# Reviewing a minibinder interface on the RelE toxin

The site on the addiction module toxin RelE from Halpernia humi mixes several kinds of chemistry. Exposed hydrophobic side chains lie among acidic and basic ones, beside a loop with accessible backbone groups. A binder has to cover the nonpolar surface without leaving charges or hydrogen-bonding groups stranded.

Target sequence: MKKYSISLSDKIQQSSTKVFELCKNDKNEFDNFFNIIEKEGTHFGYLSAALRILQDTSNNTNLRGSNKIRLLDTIGNCKLYEVKKDILRIYFFKDENGRIIVTGGKKNDQDKDISRVKKIIKDYLNEQ

Starting binder, 80 residues: MSKKKKLIKLFKEAMKLLKELQKAIKEGKDSDEIEKLVKKLYKIIKKLMKNIDDEDVKDELYKVYLILKMLIRKSKKKKQ

Backbone model:
């Protein structure tokens, strides 16, 4: 049984290029983060705006021209990106399936989150 | 009716439905009634999102869209 699966994001109006959320052992880390931020309330507008950026750019074949999304690394055949809005970050990678959201985080946790996301993507790729 | 007049009408309807939804939740109305309001409002919000160009308004509409998506998801879990 594989550790990783992907599911279509219920936080995006899906179009031709799909946006997924990564699950590890049937647990969706980004959905948990979303629920925490929604319950908190204070930063939900920023998370919502970051998700809208992800939706509005989902059909872009080349993300280099987007000022709203940053390329962080290339890991194997996958490109790791960051969408940021104020203190909120969304980390996703692009592969043959589309865009796969790994997790979200706050600015203060950025270096830790990027390091962990890179490890997750490497582990995911080794399982393929 | 012009496209602008239709959008203003839809926006007014969305605001009315949002007030009805907030009242229904506060009063503890039946989950089927709340779900009907959420689904109706959700369709209008999606249509407004497609047709409005103002970025600040789009951000607010997307926030409402997400709230409604999560309310719909929550109601499906309750019925299981």
């Amino acid at each position: 049984m594989k550790k990783y699966s992907i599911s279509l994001s219920d936080k995006i109006q899906q179009s031709s290029t799909k946006v997924f959320e990564l699950c590890k052992n049937d647990k969706n880390e980004f959905d948990n983060f979303f629920n925490i931020i929604e319950k908190e309330g204070t930063h939900f507008g920023y998370l919502s705006a970051a998700l809208r950026i992800l939706q509005d750019t989902s059909n872009n074949t080349n993300l280099r021209g987007s000022n709203k999304i940053r390329l962080l690394d290339t890991i194997g055949n996958c490109k790791l990106y960051e969408v940021k809005k104020d203190i909120l970050r969304i980390y996703f990678f692009k592969d043959e399936n589309g865009r796969i959201i790994v997790t979200g985080g706050k600015k203060n946790d950025q270096d830790k989150d990027i390091s962990r996301v890179k490890k997750i993507i490497k582990d995911y790729l080794n399982e393929q | 009716m012009s496209k602008k007049k239709k959008l203003i009408k839809l926006f007014k309807e969305a605001m009315k439905l949002l007030k009805e939804l907030q009242k229904a939740i506060k009063e503890g109305k039946d989950s089927d009634e709340i779900e009907k309001l959420v689904k109706k409002l959700y369709k209008i919000i999606k249509k407004l999102m497609k047709n409005i160009d103002d970025e600040d308004v789009k951000d607010e509409l997307y926030k409402v869209y997400l709230i409604l998506k999560m309310l719909i998801r929550k109601s499906k879990k309750k019925k299981q």

All structures and outcomes here come from computation, not from experiment. Each variant is compared with its parent, the best design up to that point.

The binder docks through its third helix. Its residues 55, 58 and 59 face target R52, residues 62 to 70 run along the target's helical surface and D10–Q13 loop, and residue 73 reaches target D10 and D31.

## The face of the third helix

Y62F/K63H/K69P/R73Y sends predicted binding far below the parent's, and no reliable pose emerges. In the parent, binder Y62 hydrogen-bonds to target Q55 and the K11 backbone, K63 lies against target F44, G45 and S48, and K69 touches target D10. Binder R73 forms salt bridges with target D10 and D31. Losing that charge and putting proline into the helix are both plausible causes.

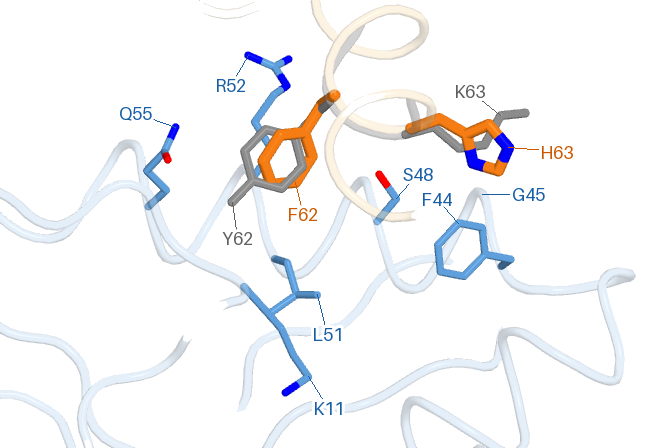
Y62F and K63H laid onto the parent's pose near target K11, F44, S48 and R52, with old side chains gray, new ones orange and target residues blue. In every panel, a dashed line is a polar contact in that particular model; a bond that most other predictions lack is treated as absent in the text.

With the parent as the baseline, Y65E/L66H sharply lowers predicted affinity and leaves the docking uncertain. Binder Y65 normally hydrogen-bonds to the target Q13 backbone, while L66 nestles among target K11, F34, F44 and S48. A polar ring may suit the two phenylalanines poorly, and glutamate gives up the aromatic surface beside the loop.

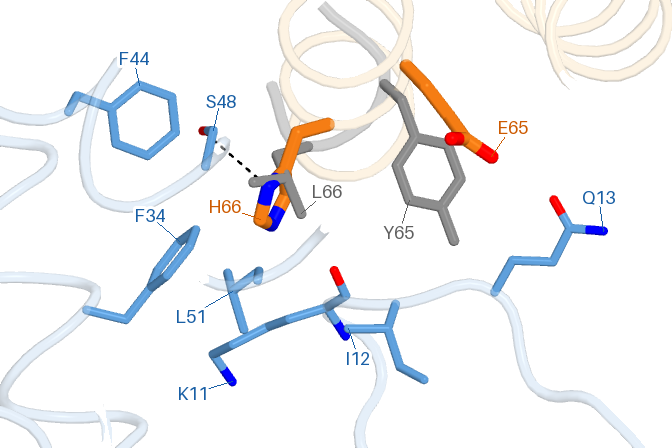
L66H and Y65E beside target K11, Q13, F34 and F44.

Y62H/R73Q registers a drop in predicted affinity. Binder H62 keeps the bond to the target K11 backbone but loses target Q55. Binder Q73 only grazes target D10, giving up both salt bridges and a hydrogen bond to target N35, and binder Y65 loses its backbone bond. The missing charge pairs are a likely cost, though the smaller ring may also contribute.

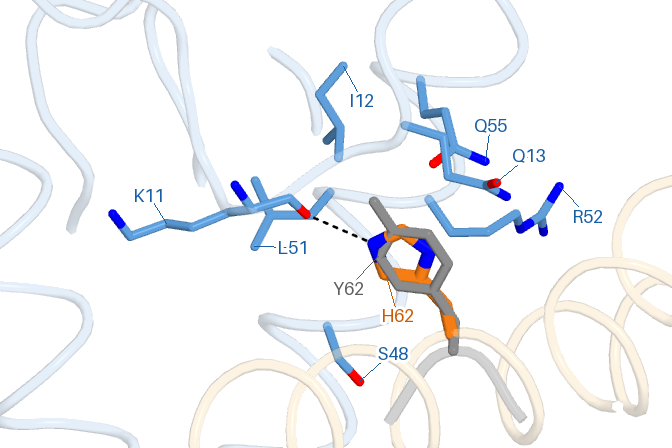
Y62H among target K11, I12, L51, R52 and Q55.

M15A/K46Y/D59N/K63F appears in the model to impair binding severely. Binder N59 reduces a salt bridge with target R52 to a hydrogen bond, and F63 still covers target F44 and G45 but loses S48. Binder Y46 makes fuller contact with target Q13, while position 15 stays off the interface. Weaker pairing with the arginine may explain part of the loss.

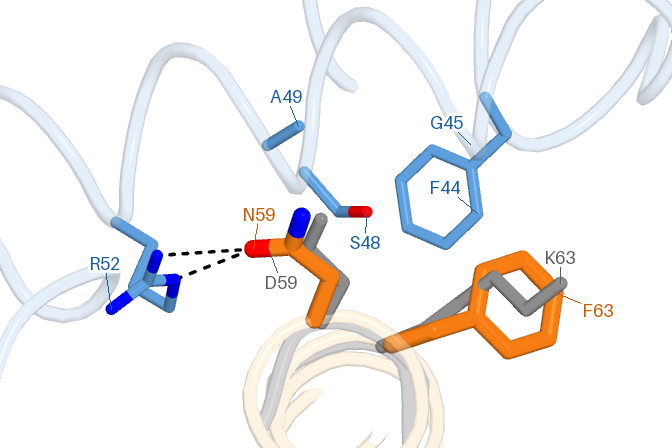
K63F and D59N near target F44, G45, S48 and R52.

## The target's D10–Q13 loop and its neighbors

With K39D/Y65W, the modelled complex stays about as strong as before, and the parent is retained. Binder W65 spreads across target K11, I12 and Q13 in place of tyrosine's backbone hydrogen bond, so extra packing may offset the lost bond. Binder position 39 has no lasting target contact in either form.

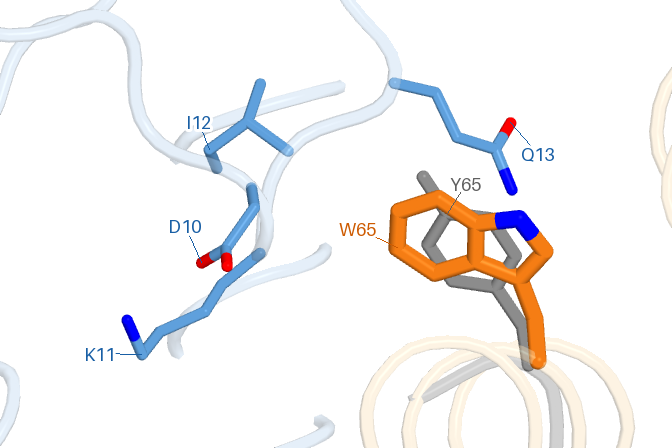
Y65W against the target loop from D10 to Q13.

D59P/K69H brings predicted binding steeply down. Binder H69 gains hydrogen bonds to the side chain and backbone of target D10, and binder K74 picks up target E38. However, P59 merely rests against target R52 without a salt bridge, and binder Y65 leaves target Q13. Proline removes both a charge and a helical backbone donor, which probably outweighs the new bonds.

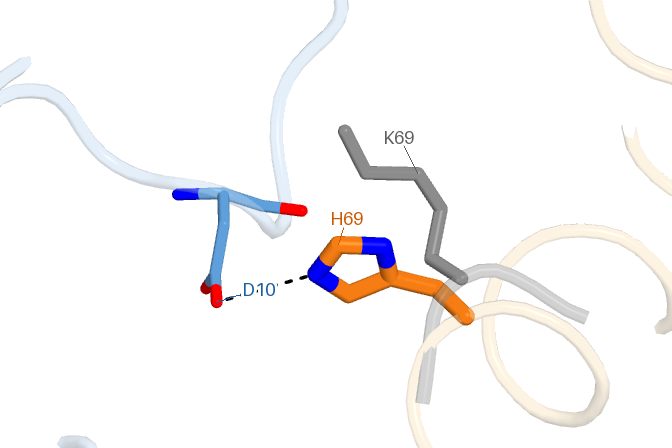
K69H next to target D10.

## The hydrophobic center

Measured against the parent in the model, Y62L/M70Y greatly lowers affinity and yields no dependable pose. Leucine removes the ring that lies on target L51, R52 and Q55, along with its hydrogen bonds. Tyrosine replaces a flexible methionine against target F34 and E38. Either change of shape could spoil the fit.

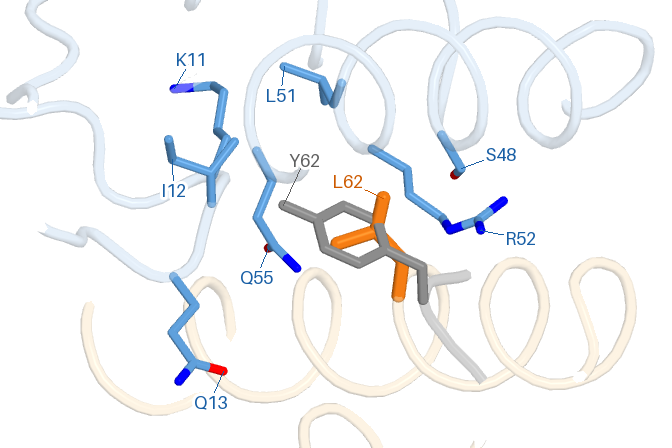
Y62L near target K11, L51, R52 and Q55.

L66N/M70K shows a large fall in predicted affinity, and the binder cannot be placed with confidence. Both original side chains cover target F34, and L66 also meets target F44. An amide and a charged amine would be costly to bury there, even with target E38 nearby as a possible partner for the lysine.

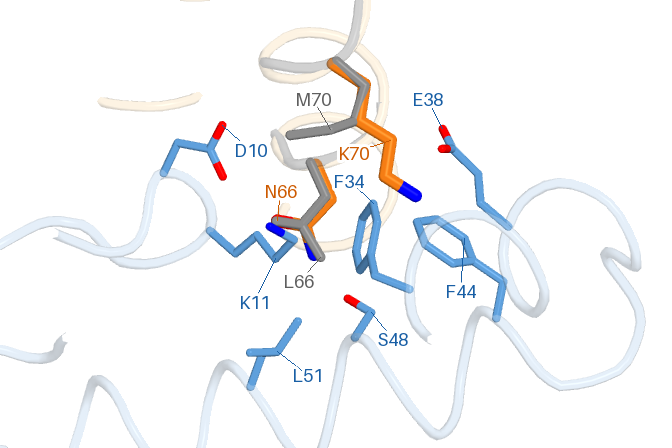
L66N and M70K laid onto the parent's pose near target F34, E38 and F44.

K46H/E55Q/K58R/L66I appears to damage predicted binding badly, again without a settled pose. Binder E55 gives up the charge that pairs with target R52, while position 58 stays positive beside that arginine. Position 46 has only marginal contact in the parent. Isoleucine keeps binder position 66 hydrophobic but alters its shape, and its share of the loss cannot be separated.

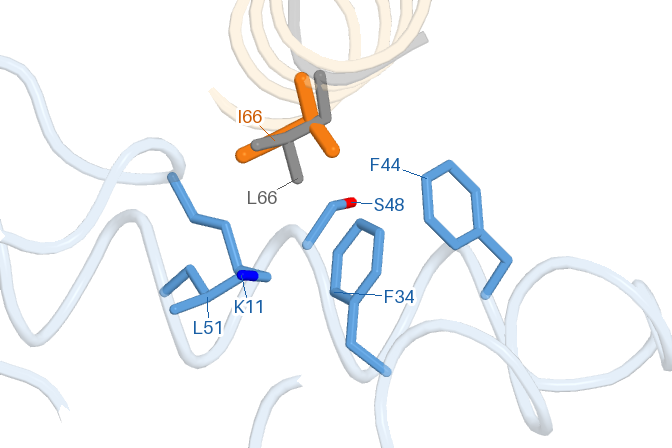
L66I beside target K11, F34, F44 and S48.

## Around target R52

With K58E/D59E/Y62Q/M70H, the computed complex weakens greatly and has no trustworthy arrangement. Acidic residues at binder positions 58 and 59 should complement target R52, but the variant also removes the ring at 62 and makes 70 more polar. Added negative charge seems unable to cover those losses, if it helps at all.

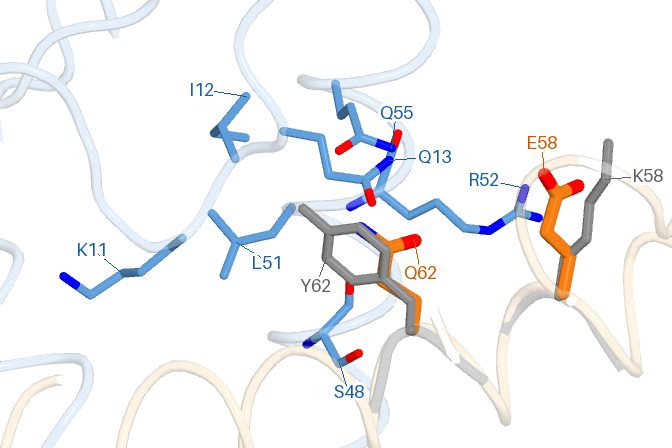
Y62Q and K58E laid onto the parent's pose near target L51, R52 and Q55.

Y62F/Y65F leaves predicted binding roughly level with the parent, which stays in place. Binder F62 lies against target I12, S48, L51, R52 and Q55, and F65 against target I12 and Q13. The hydrogen bonds of both tyrosines vanish at little net cost, suggesting that the rings matter more than their hydroxyls.

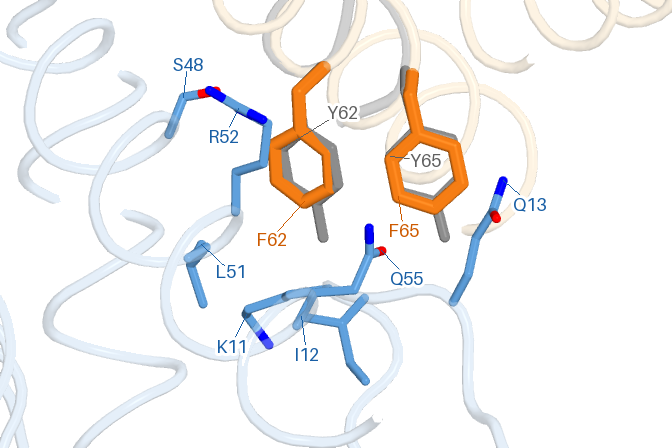
Y62F and Y65F near target I12, Q13, L51 and R52.

Relative to the parent, Y42F/M49I/Y62F/I67R raises predicted affinity, and all four mutations carry into a new parent. Binder F62 sits on target S48, L51, R52 and Q55, and R67 rests against target F44 as isoleucine did. Binder F42 and I49 have no persistent target contact. Binder K63 and Y65 lose hydrogen bonds, so the contacts do not explain the gain. Better packing within the binder is one possibility.

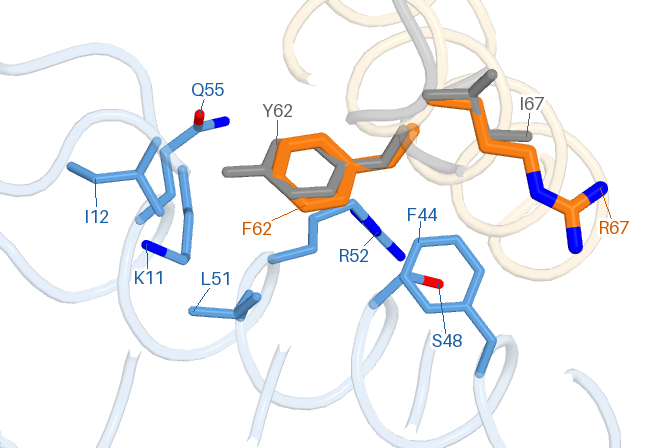
Y62F and I67R near target F44, S48, L51 and R52.

F62Y/K63L reads as essentially unchanged in predicted affinity and is not adopted. Binder Y62 recovers its bonds to target Q55 and the K11 backbone, and binder Y65 regains the target Q13 backbone. Binder L63 covers target F44 and S48 as lysine does, adding a backbone bond to S48. Once more, these hydrogen bonds seem to make little net difference.

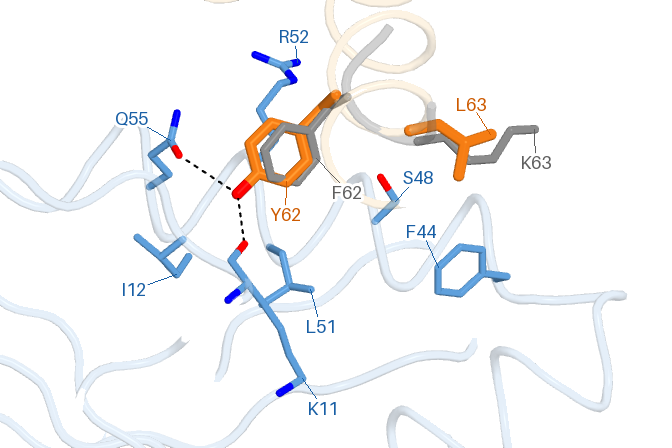
F62Y and K63L near target K11, F44, S48 and Q55.

D59W/K63L appears to undermine modelled binding heavily, leaving no convincing pose. Since K63L is tolerated alongside F62Y, suspicion falls on D59W. It puts a bulky neutral ring where binder D59 forms a salt bridge with target R52.

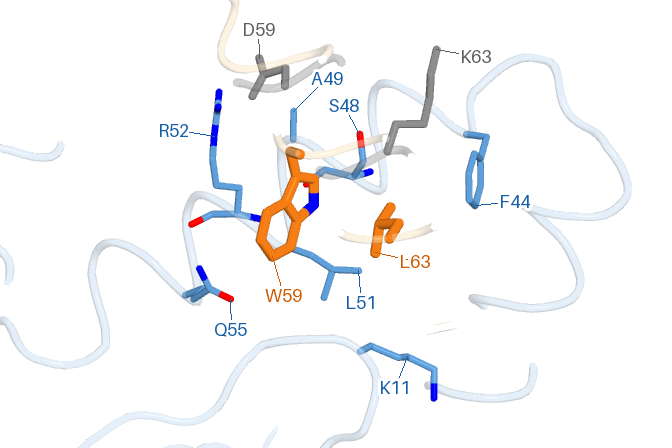
D59W and K63L near target F44, S48, A49 and R52.

Owing to K46E/E55G/F62N/K69R, the predicted complex becomes much weaker. Binder E46 moves from target Q13 to a salt bridge with target R52, but the bridges from binder positions 55 and 59 both disappear. Binder N62 touches only target R52, and R69 shifts from target D10 to K11 and I12. The new contacts probably cannot replace two charge pairs and the aromatic packing.

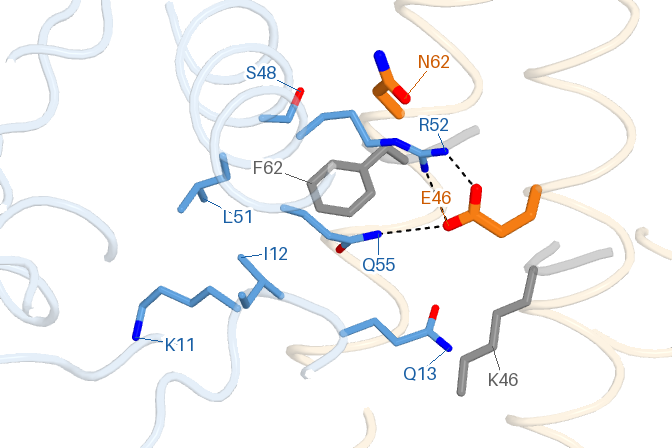
F62N and K46E near target Q13, L51, R52 and Q55.

E55R/K63E takes predicted binding down from the parent's level. Binder R55 replaces a salt bridge with a positive charge close to target R52. Binder E63 keeps contact with target F44 and S48, and binder K74 gains a bridge to target E38. Repulsion at the arginine is the simplest reading, although an acid beside target F44 may also cost something.

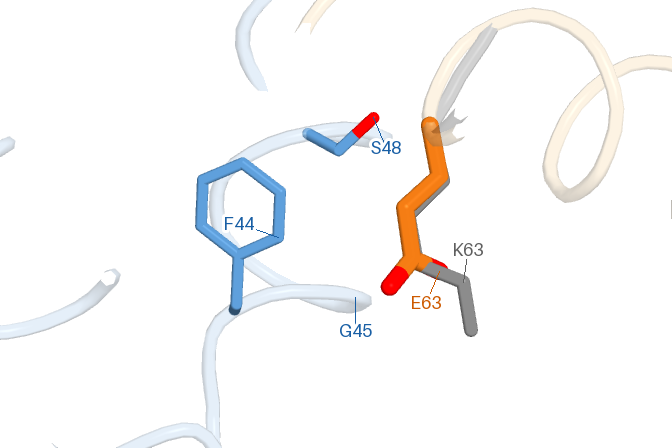
K63E beside target F44, G45 and S48.

## Between the target's loop and helices

Against the same parent, E55Q/Y65F lowers predicted affinity. Binder Q55 hydrogen-bonds to target R52 but cannot pair with its charge. Binder F65 settles on target I12, which tyrosine only brushes. Y65F was tolerated in the earlier background, so the lost salt bridge is the likelier cause.

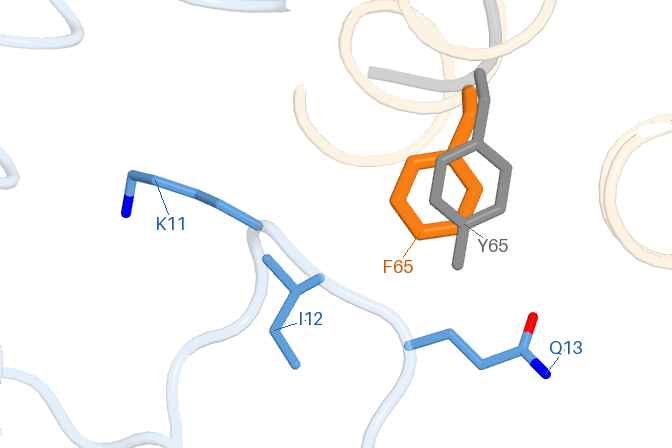
Y65F beside target K11, I12 and Q13.

K39D/L66V comes out higher in predicted affinity and becomes the new parent. Binder D39 remains off the interface, while V66 keeps target F34 and F44 and releases K11 and S48. Binder Y65 now lies on target I12, K69 leaves target D10 to bond with the I12 backbone, and M70 reaches D10. Binder R73 loses its bond to target N35. The smaller valine may let the helix sit differently against the loop, but K39D, previously neutral in combination with Y65W, could contribute.

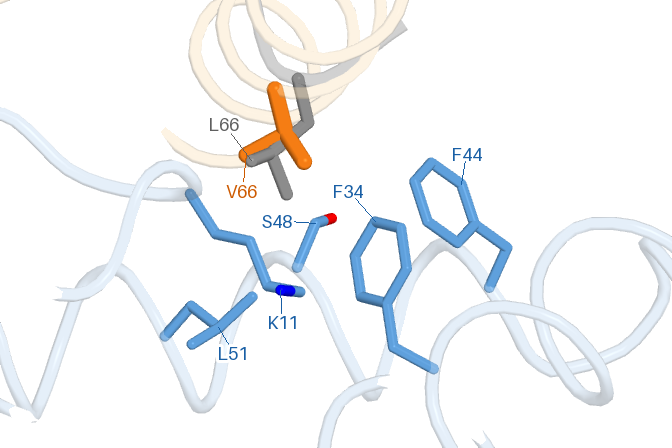
L66V near target K11, F34, F44 and S48.

## What the site asks of a binder

The best design overall carries K39D/Y42F/M49I/Y62F/L66V/I67R. It has a confidently modelled interface and is predicted to bind better than the starting design.

Final binder: MSKKKKLIKLFKEAMKLLKELQKAIKEGKDSDEIEKLVDKLFKIIKKLIKNIDDEDVKDELFKVYVRLKMLIRKSKKKKQ

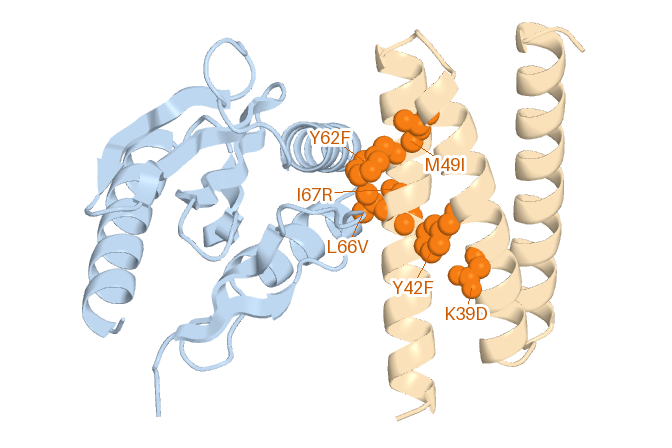
The whole final complex, with the target pale blue, the binder pale orange and side chains that differ from the start as orange spheres.

Every variant combines mutations, so preferences at single positions are inferences. The predictions favor a helix with a nonpolar middle and complementary charges on either side. Binder E55 and D59 pair with target R52, and D59 also reaches target K85 in the final design. Toward the other end, binder R73 pairs with target D10 and D31.

Between them, the models favor phenylalanine or tyrosine at binder position 62, over target L51 and R52. Position 66 suits a compact hydrophobe against target F34 and F44, with valine in the best design and leucine workable, though the isoleucine variant fares badly. Methionine at 70 adds cover for target F34. There seems to be more freedom at 63, which accepts lysine or leucine, at 65, which accepts several aromatics, and at 67, which accepts isoleucine or arginine.

The predictions argue against removing the acids at binder positions 55 and 59 or the arginine at 73, putting polar residues at 66 or 70, replacing the six-membered ring at 62, and introducing proline into the binding helix. Extra hydrogen bonds to the target loop do not appear to compensate for such losses.